Student: How does a helical binder grip a site that mixes aromatic and other greasy side chains with charged groups and exposed backbone? The target is SoxS from Paracoccus.

Target sequence: MFRPALLAAALLAFPAAAEAPVDEGIRLLMLDRAGCIYCAQWKREILPAYARNPDGKAAPLAIVDIDGPFPDGLALDRMPVLTPTFVLLRDGIELGRIEGYAGRDFFWPMIGRLLDQGGVAVPGG

Starting binder sequence: NLEEYLEMLASLKKAFKELADDPGLNELPNEFLDLAQEFIVAAQQAVQEGGEDNLTPEEEAKLRRILREMKKKIRQMRRERRRRQ

Here is the predicted structure of the unmutated complex.
Amino acid sequence: MFRPALLAAALLAFPAAAEAPVDEGIRLLMLDRAGCIYCAQWKREILPAYARNPDGKAAPLAIVDIDGPFPDGLALDRMPVLTPTFVLLRDGIELGRIEGYAGRDFFWPMIGRLLDQGGVAVPGG
Amino acid sequence: NLEEYLEMLASLKKAFKELADDPGLNELPNEFLDLAQEFIVAAQQAVQEGGEDNLTPEEEAKLRRILREMKKKIRQMRRERRRRQ
């Protein structure tokens, strides 16, 4: 008398990849608020292609509500007061910012200058 | 006045496009970007405080001054390029 052994396959759940912390490495912090017309414009015009742009690849995006709470470990030069505001961070420390949004022809040159002034290398860019 | 505000925004966008399309420029000049940043902050603070159709005369005058300075910068750059040809 015999019984075939049941093979129990243990399904190892792979942990979901955690997003990089906002206070580590080079990040672009986008300060947002519900109902912000210019934030909505930026999300329509820039956000879909941001990660494909060489400057966007150099400074991965993090979107945060301007009204808080802010992620831990940030050292901003001053409290942000306008949405949208874009803050370039190195290890949570502000290198500079762009306040407001007036279209893609404004945004990409301003980001390029911000990265250059912050000493951020842009691979392939 | 909403119509005047929209006209000023259109002028800003036109100024950016003219410089972005200029084959004689490797990058936008820092002075132009500083003026554009000044305009955007002033405009969006005013809208946040009073709405697009409630600009004070002081706010409107400031925005128009910045646009005039941006247009002057564009003309200077075009004259300088012609002299180098």

Tutor: It has to cover the greasy parts while giving polar groups partners to replace water. At the start, the binder's second helix makes most of the contacts, running from target R113 past M110 and F106 to the E99–A102 stretch and Y38. The structures and binding effects here are all inferred by computation, not observed.

Student: Would Q44H disrupt binding to the target?

Tutor: No, it is predicted to enhance binding. Binder Q44 lies against target Y38 and G100 and hydrogen-bonds to the Y101 backbone. Histidine keeps all that and also packs on L82 and Y101, while binder E52 gains contact with target I37. A flat, polar ring seems to fill this spot better. Q44H is carried forward.

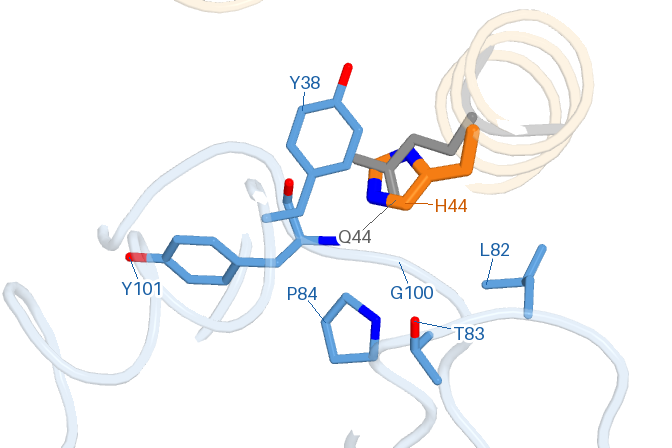
Q44H near target Y38, L82, G100 and Y101, with the old side chain gray, the new one orange and target residues blue. Each close-up shows one of several predicted models, with close polar atoms joined by dashes; a bond that most other predictions lack is treated as absent in the text.

Student: Is the L33I+D34P variant likely to gain or lose affinity?

Tutor: Likely to lose it, compared with the best design so far. Isoleucine still meets target M110 and R113, but proline gives up the salt bridge from binder D34 to R113. Proline can also strain a helix, though the two replacements cannot be judged separately here.

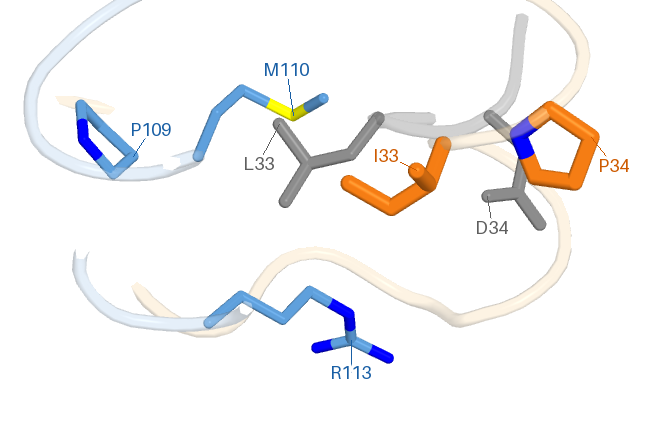
L33I+D34P beside target P109, M110 and R113.

Student: How does binding shift, if at all, with Q48I?

Tutor: It shifts downward in the prediction. Binder Q48 only grazes target R33, V81 and L82. Isoleucine finds no lasting partner, and binder E52 loses target I37. Such small contact changes don't fully explain the drop.

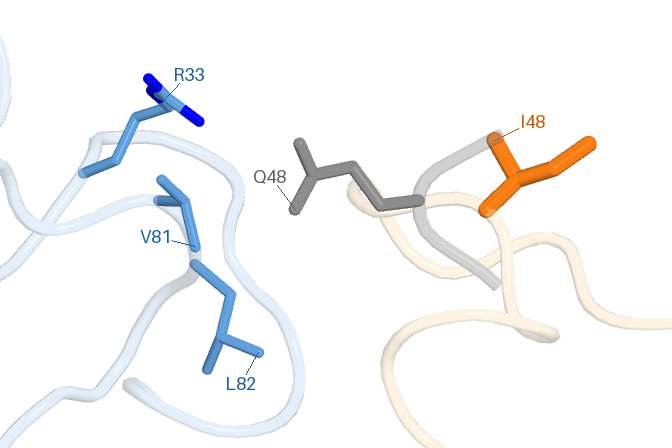
Q48I near target R33, V81 and L82.

Student: Would L9F+I40V disrupt binding?

Tutor: No, modelled binding improves. On the binder's first helix, F9 brushes target A102, where leucine had no steady contact. On the second, the smaller V40 keeps G100 and A102 and trades F106 for Y101. Binder K13 gains a salt bridge to D105 and a hydrogen bond to the A102 backbone, although binder Y5, F16 and L28 each lose a contact. The helices may settle differently, and neither replacement can take sole credit. Both stay.

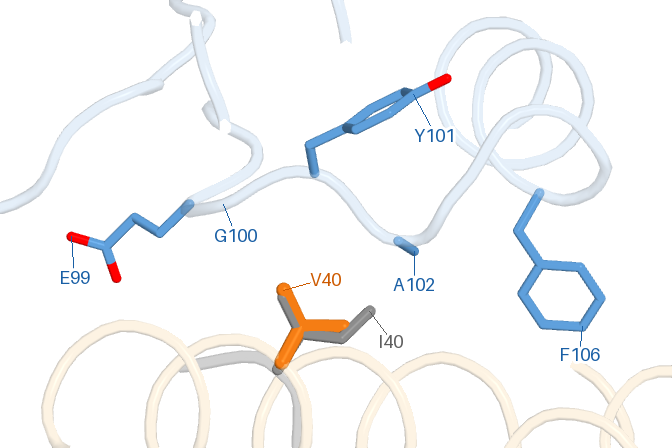
I40V with target E99, G100, Y101, A102 and F106.

Student: Assess whether A36V is likely to gain or lose affinity.

Tutor: Likely neither; predicted affinity holds. Alanine and valine both rest on target F106, and the salt bridge to D105 passes from binder K13 to K17. The extra bulk brings no evident benefit, so alanine stays.

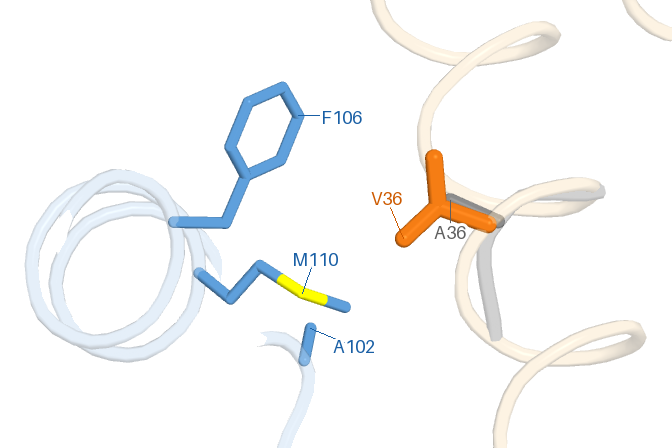
A36V near target A102, F106 and M110.

Student: Can you tell me how binding shifts with F32L+A36K?

Tutor: Computed binding falls sharply. Both original binder residues pack on target F106, and neither new one does, though lysine hydrogen-bonds to the D105 backbone. Binder K13, F16 and L33 also lose F106, while only V40 gains it. Uncovering that ring probably costs more than the hydrogen bond repays.

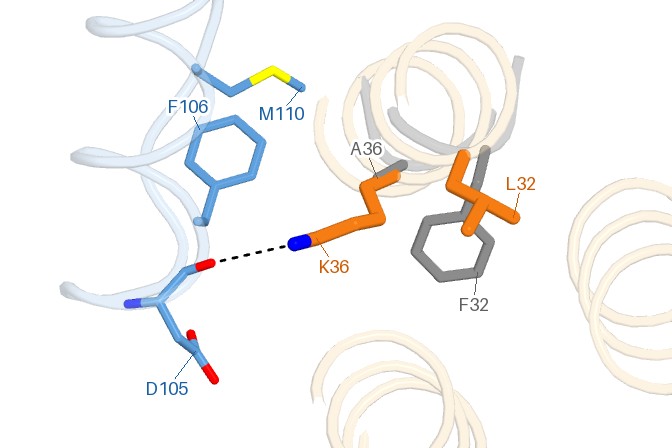
F32L+A36K near target D105, F106 and M110.

Student: Would V41L disrupt binding?

Tutor: Yes, it is expected to weaken binding. Binder V41 touches target L82 and E99, while leucine keeps only L82. Leucine branches farther from the backbone, which may suit this space less well.

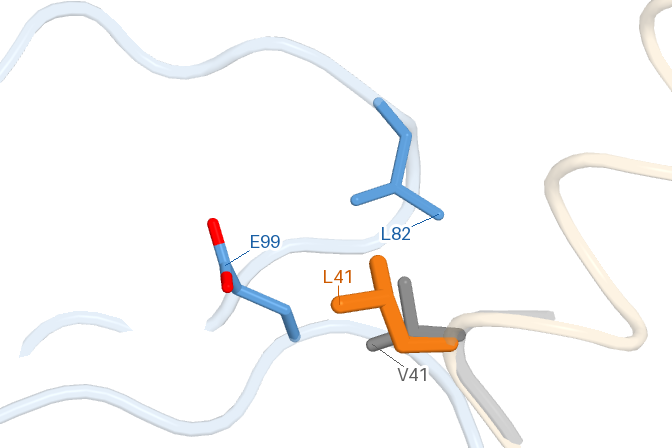
V41L beside target L82 and E99.

Student: Is V41I likely to gain or lose affinity?

Tutor: Likely neither, by the prediction. Isoleucine branches close to the backbone, like valine, and keeps both target L82 and E99. That suggests shape matters more than size here. The binder retains V41.

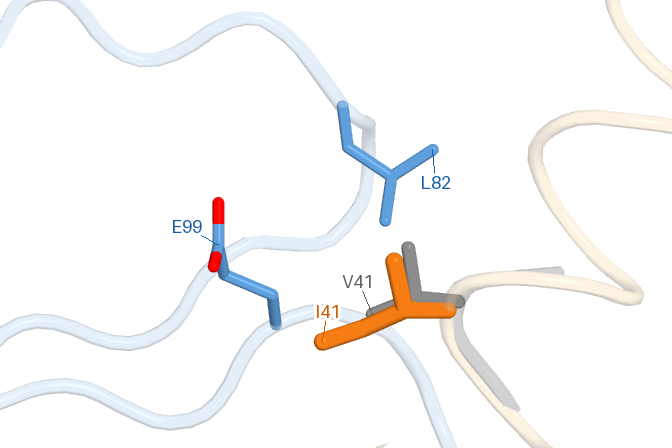
V41I beside target L82 and E99.

Student: Which way, if either, does Q37N shift binding?

Tutor: Downward, in the model. Binder Q37 packs on target I98 and hydrogen-bonds to the E99 backbone. Asparagine offers the same amide on a chain one carbon shorter, and merely skims I98, E99 and M110. It apparently cannot reach far enough to make the bond.

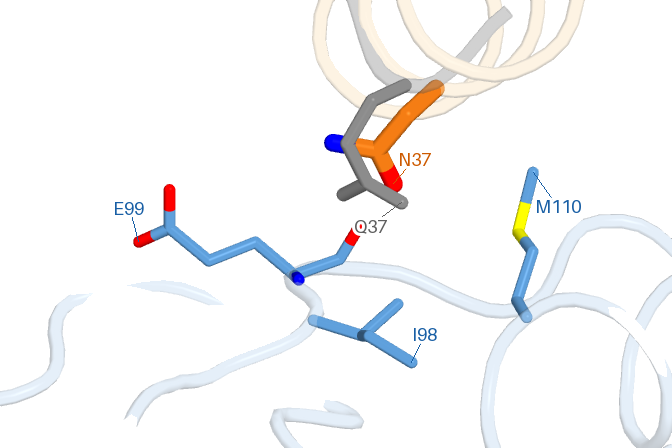
Q37N near target I98, E99 and M110.

Student: Would K13M disrupt binding?

Tutor: No, predicted binding strengthens. Methionine gives up lysine's salt bridge to target D105 and its hydrogen bond to the A102 backbone, but still packs on D105 and F106. Binder K17 takes over the salt bridge, and F9 settles onto A102 and F106, while F16, F32 and L33 lose F106. An uncharged chain may suit the ring's edge better when a neighbor supplies the charge. K13M joins the best design so far.

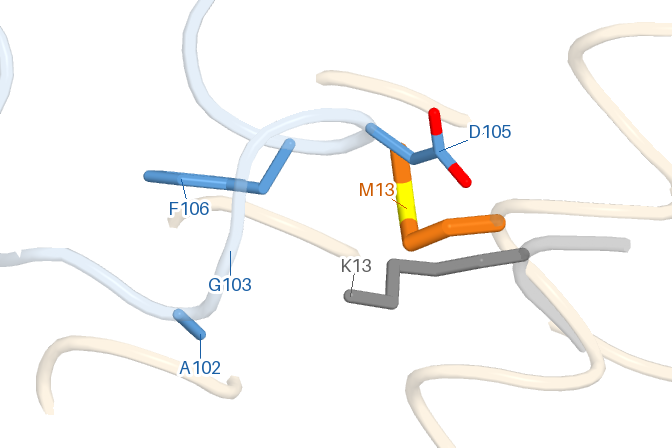
K13M with target A102, G103, D105 and F106.

Student: Is Q37I likely to gain or lose affinity?

Tutor: It is predicted to lose a great deal. Isoleucine keeps glutamine's present contact with target M110 but cannot hydrogen-bond to the E99 backbone, and binder L33 loses P109. Together with Q37N, this suggests the position needs both polarity and reach.

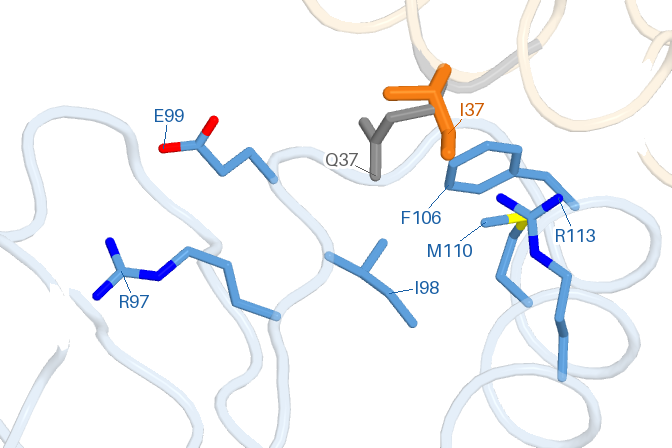
Q37I near target I98, E99, M110 and R113.

Student: How does binding shift with A36V+E52Y?

Tutor: Steeply downward, as computed. Binder position 36 leaves target F106 and just brushes A102. In the binder's loop, E52 skims I37 and Y38, and tyrosine skims only Y38. Binder F9, M13 and L33 each lose a contact, though Q37 and V41 each gain one. A36V alone looked harmless, but that was before K13M, so the tyrosine cannot be singled out.

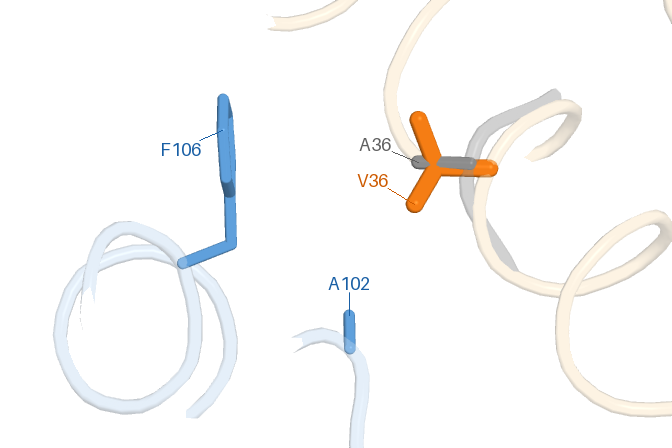
A36V beside target A102 and F106.

Student: Would D34V disrupt binding?

Tutor: Yes, modelled binding weakens. Valine cannot replace aspartate's salt bridge and hardly reaches target R113. The hydrogen bond between the binder's N30 backbone and R113 goes too, so the arginine probably lacks polar partners.

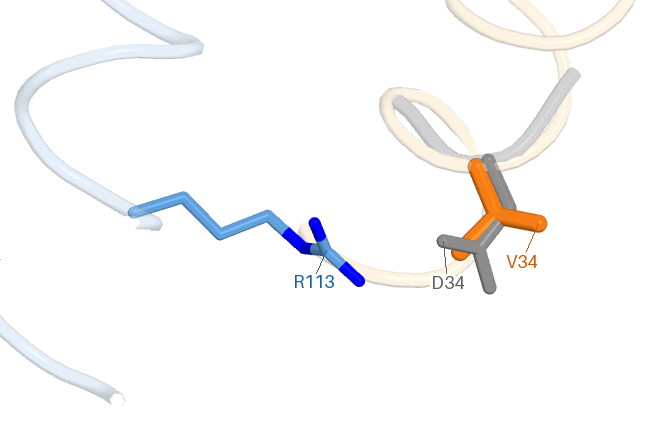
D34V beside target R113.

Student: Assess whether A36W+V40W is likely to gain or lose affinity.

Tutor: Likely to lose heavily, and the prediction no longer places the binder on the target with any confidence. Binder A36 and V40 sit close against target F106, with V40 also covering G100 through A102. Two tryptophans probably don't fit, though there are no dependable new contacts to confirm that.

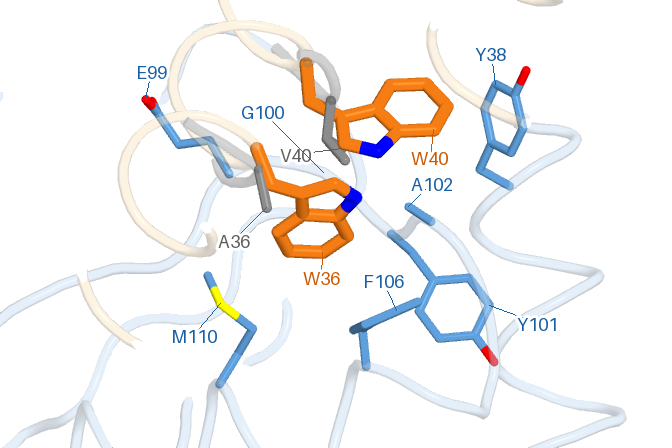
A36W+V40W near target Y38, G100, Y101, A102 and F106.

Student: Does binding shift with L6M?

Tutor: Not appreciably, in the model. Binder L6 has no steady partner, and methionine only grazes target A102, while binder V40 loses Y101. The position seems peripheral, and leucine stays.

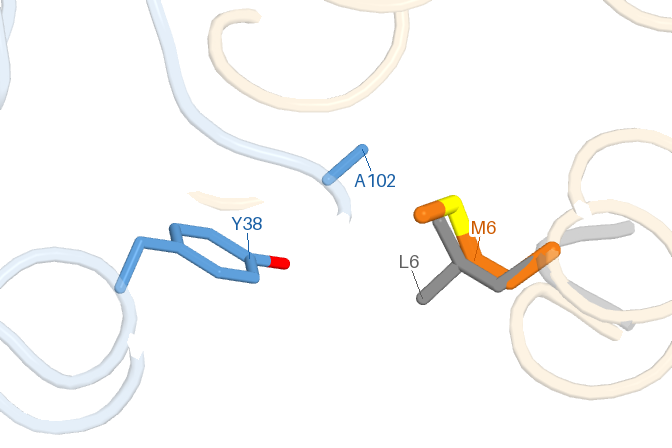
L6M near target Y38 and A102.

Student: Would D34S disrupt binding?

Tutor: No, predicted binding looks undisturbed. Serine replaces the salt bridge with a hydrogen bond to target R113, and binder N30 and F16 gain packing on R113 and P109, respectively. Set beside valine and proline, this suggests that a polar partner matters more than a full charge. D34 remains.

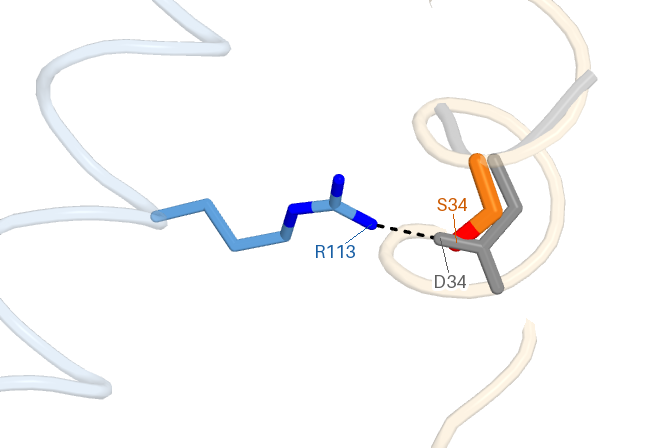
D34S beside target R113.

Student: Is L33W likely to gain or lose affinity?

Tutor: A large loss is expected. Tryptophan touches the same target residues as leucine, P109, M110 and R113. Farther along the helix, however, binder A36 loses F106 and V40 loses Y101. The bulky ring may lever the helix out of its seat.

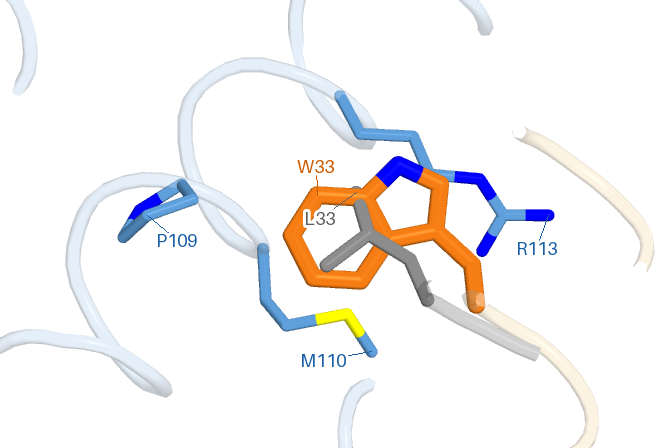
L33W against target P109, M110 and R113.

Student: Can you tell me how binding shifts, if at all, with L6R+E52M?

Tutor: Computed binding stays about level. Arginine reaches target Y38, where leucine had no steady contact, and methionine packs on I37, which glutamate only skimmed. These additions at the rim bring no net gain, so neither is kept.

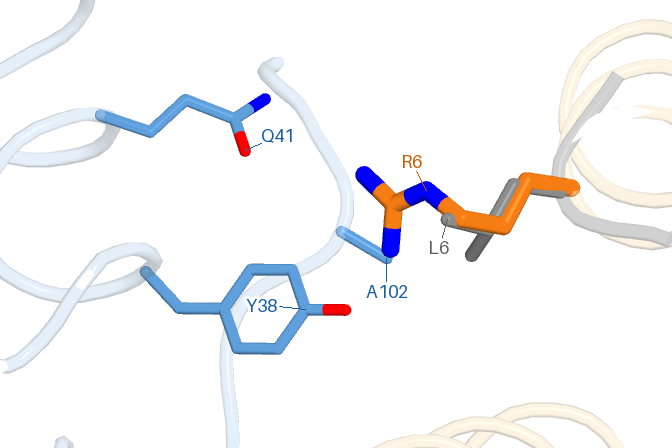
L6R near target Y38, Q41 and A102.

Student: Which design comes out best overall?

Tutor: The one with L9F+K13M+I40V+Q44H. It is predicted to bind far better than the starting design, and its interface is modelled with confidence.

Final binder sequence: NLEEYLEMFASLMKAFKELADDPGLNELPNEFLDLAQEFVVAAHQAVQEGGEDNLTPEEEAKLRRILREMKKKIRQMRRERRRRQ

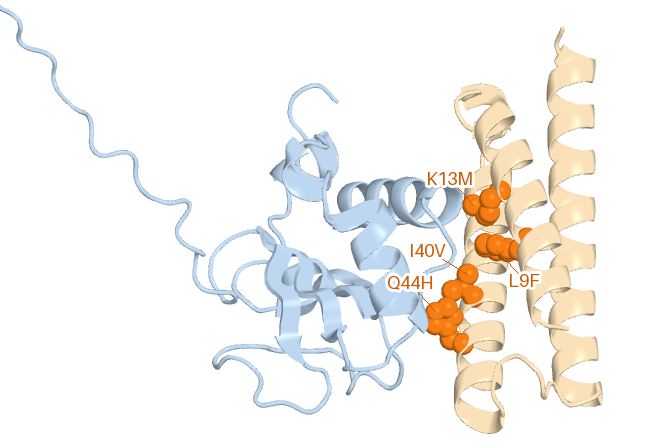
The whole final complex, with the target pale blue, the binder pale orange and side chains that differ from the start as orange spheres.

Student: So what does this target want from a binder?

Tutor: The predictions favor nonpolar cover for target F106, supplied by binder F9, M13, A36 and V40, with the last two kept small. Binder L33 fits against P109, M110 and R113, and V47 rests on Y38. At binder position 41, valine or isoleucine is preferred to leucine.

They also favor well-placed polar groups. Binder Q37 has the length to reach the target's E99 backbone, and H44 bonds to the Y101 backbone while packing on Y38 and L82. Aspartate or serine at binder position 34 partners R113, helped by the N30 backbone, and K17 pairs with D105.

The changes to avoid, by these predictions, are shortening Q37, making position 34 or 37 nonpolar, uncovering F106, and crowding the contact face with tryptophan. Isoleucine at 48 is also disfavored, and extra contacts from positions 6 and 52 show no computed advantage.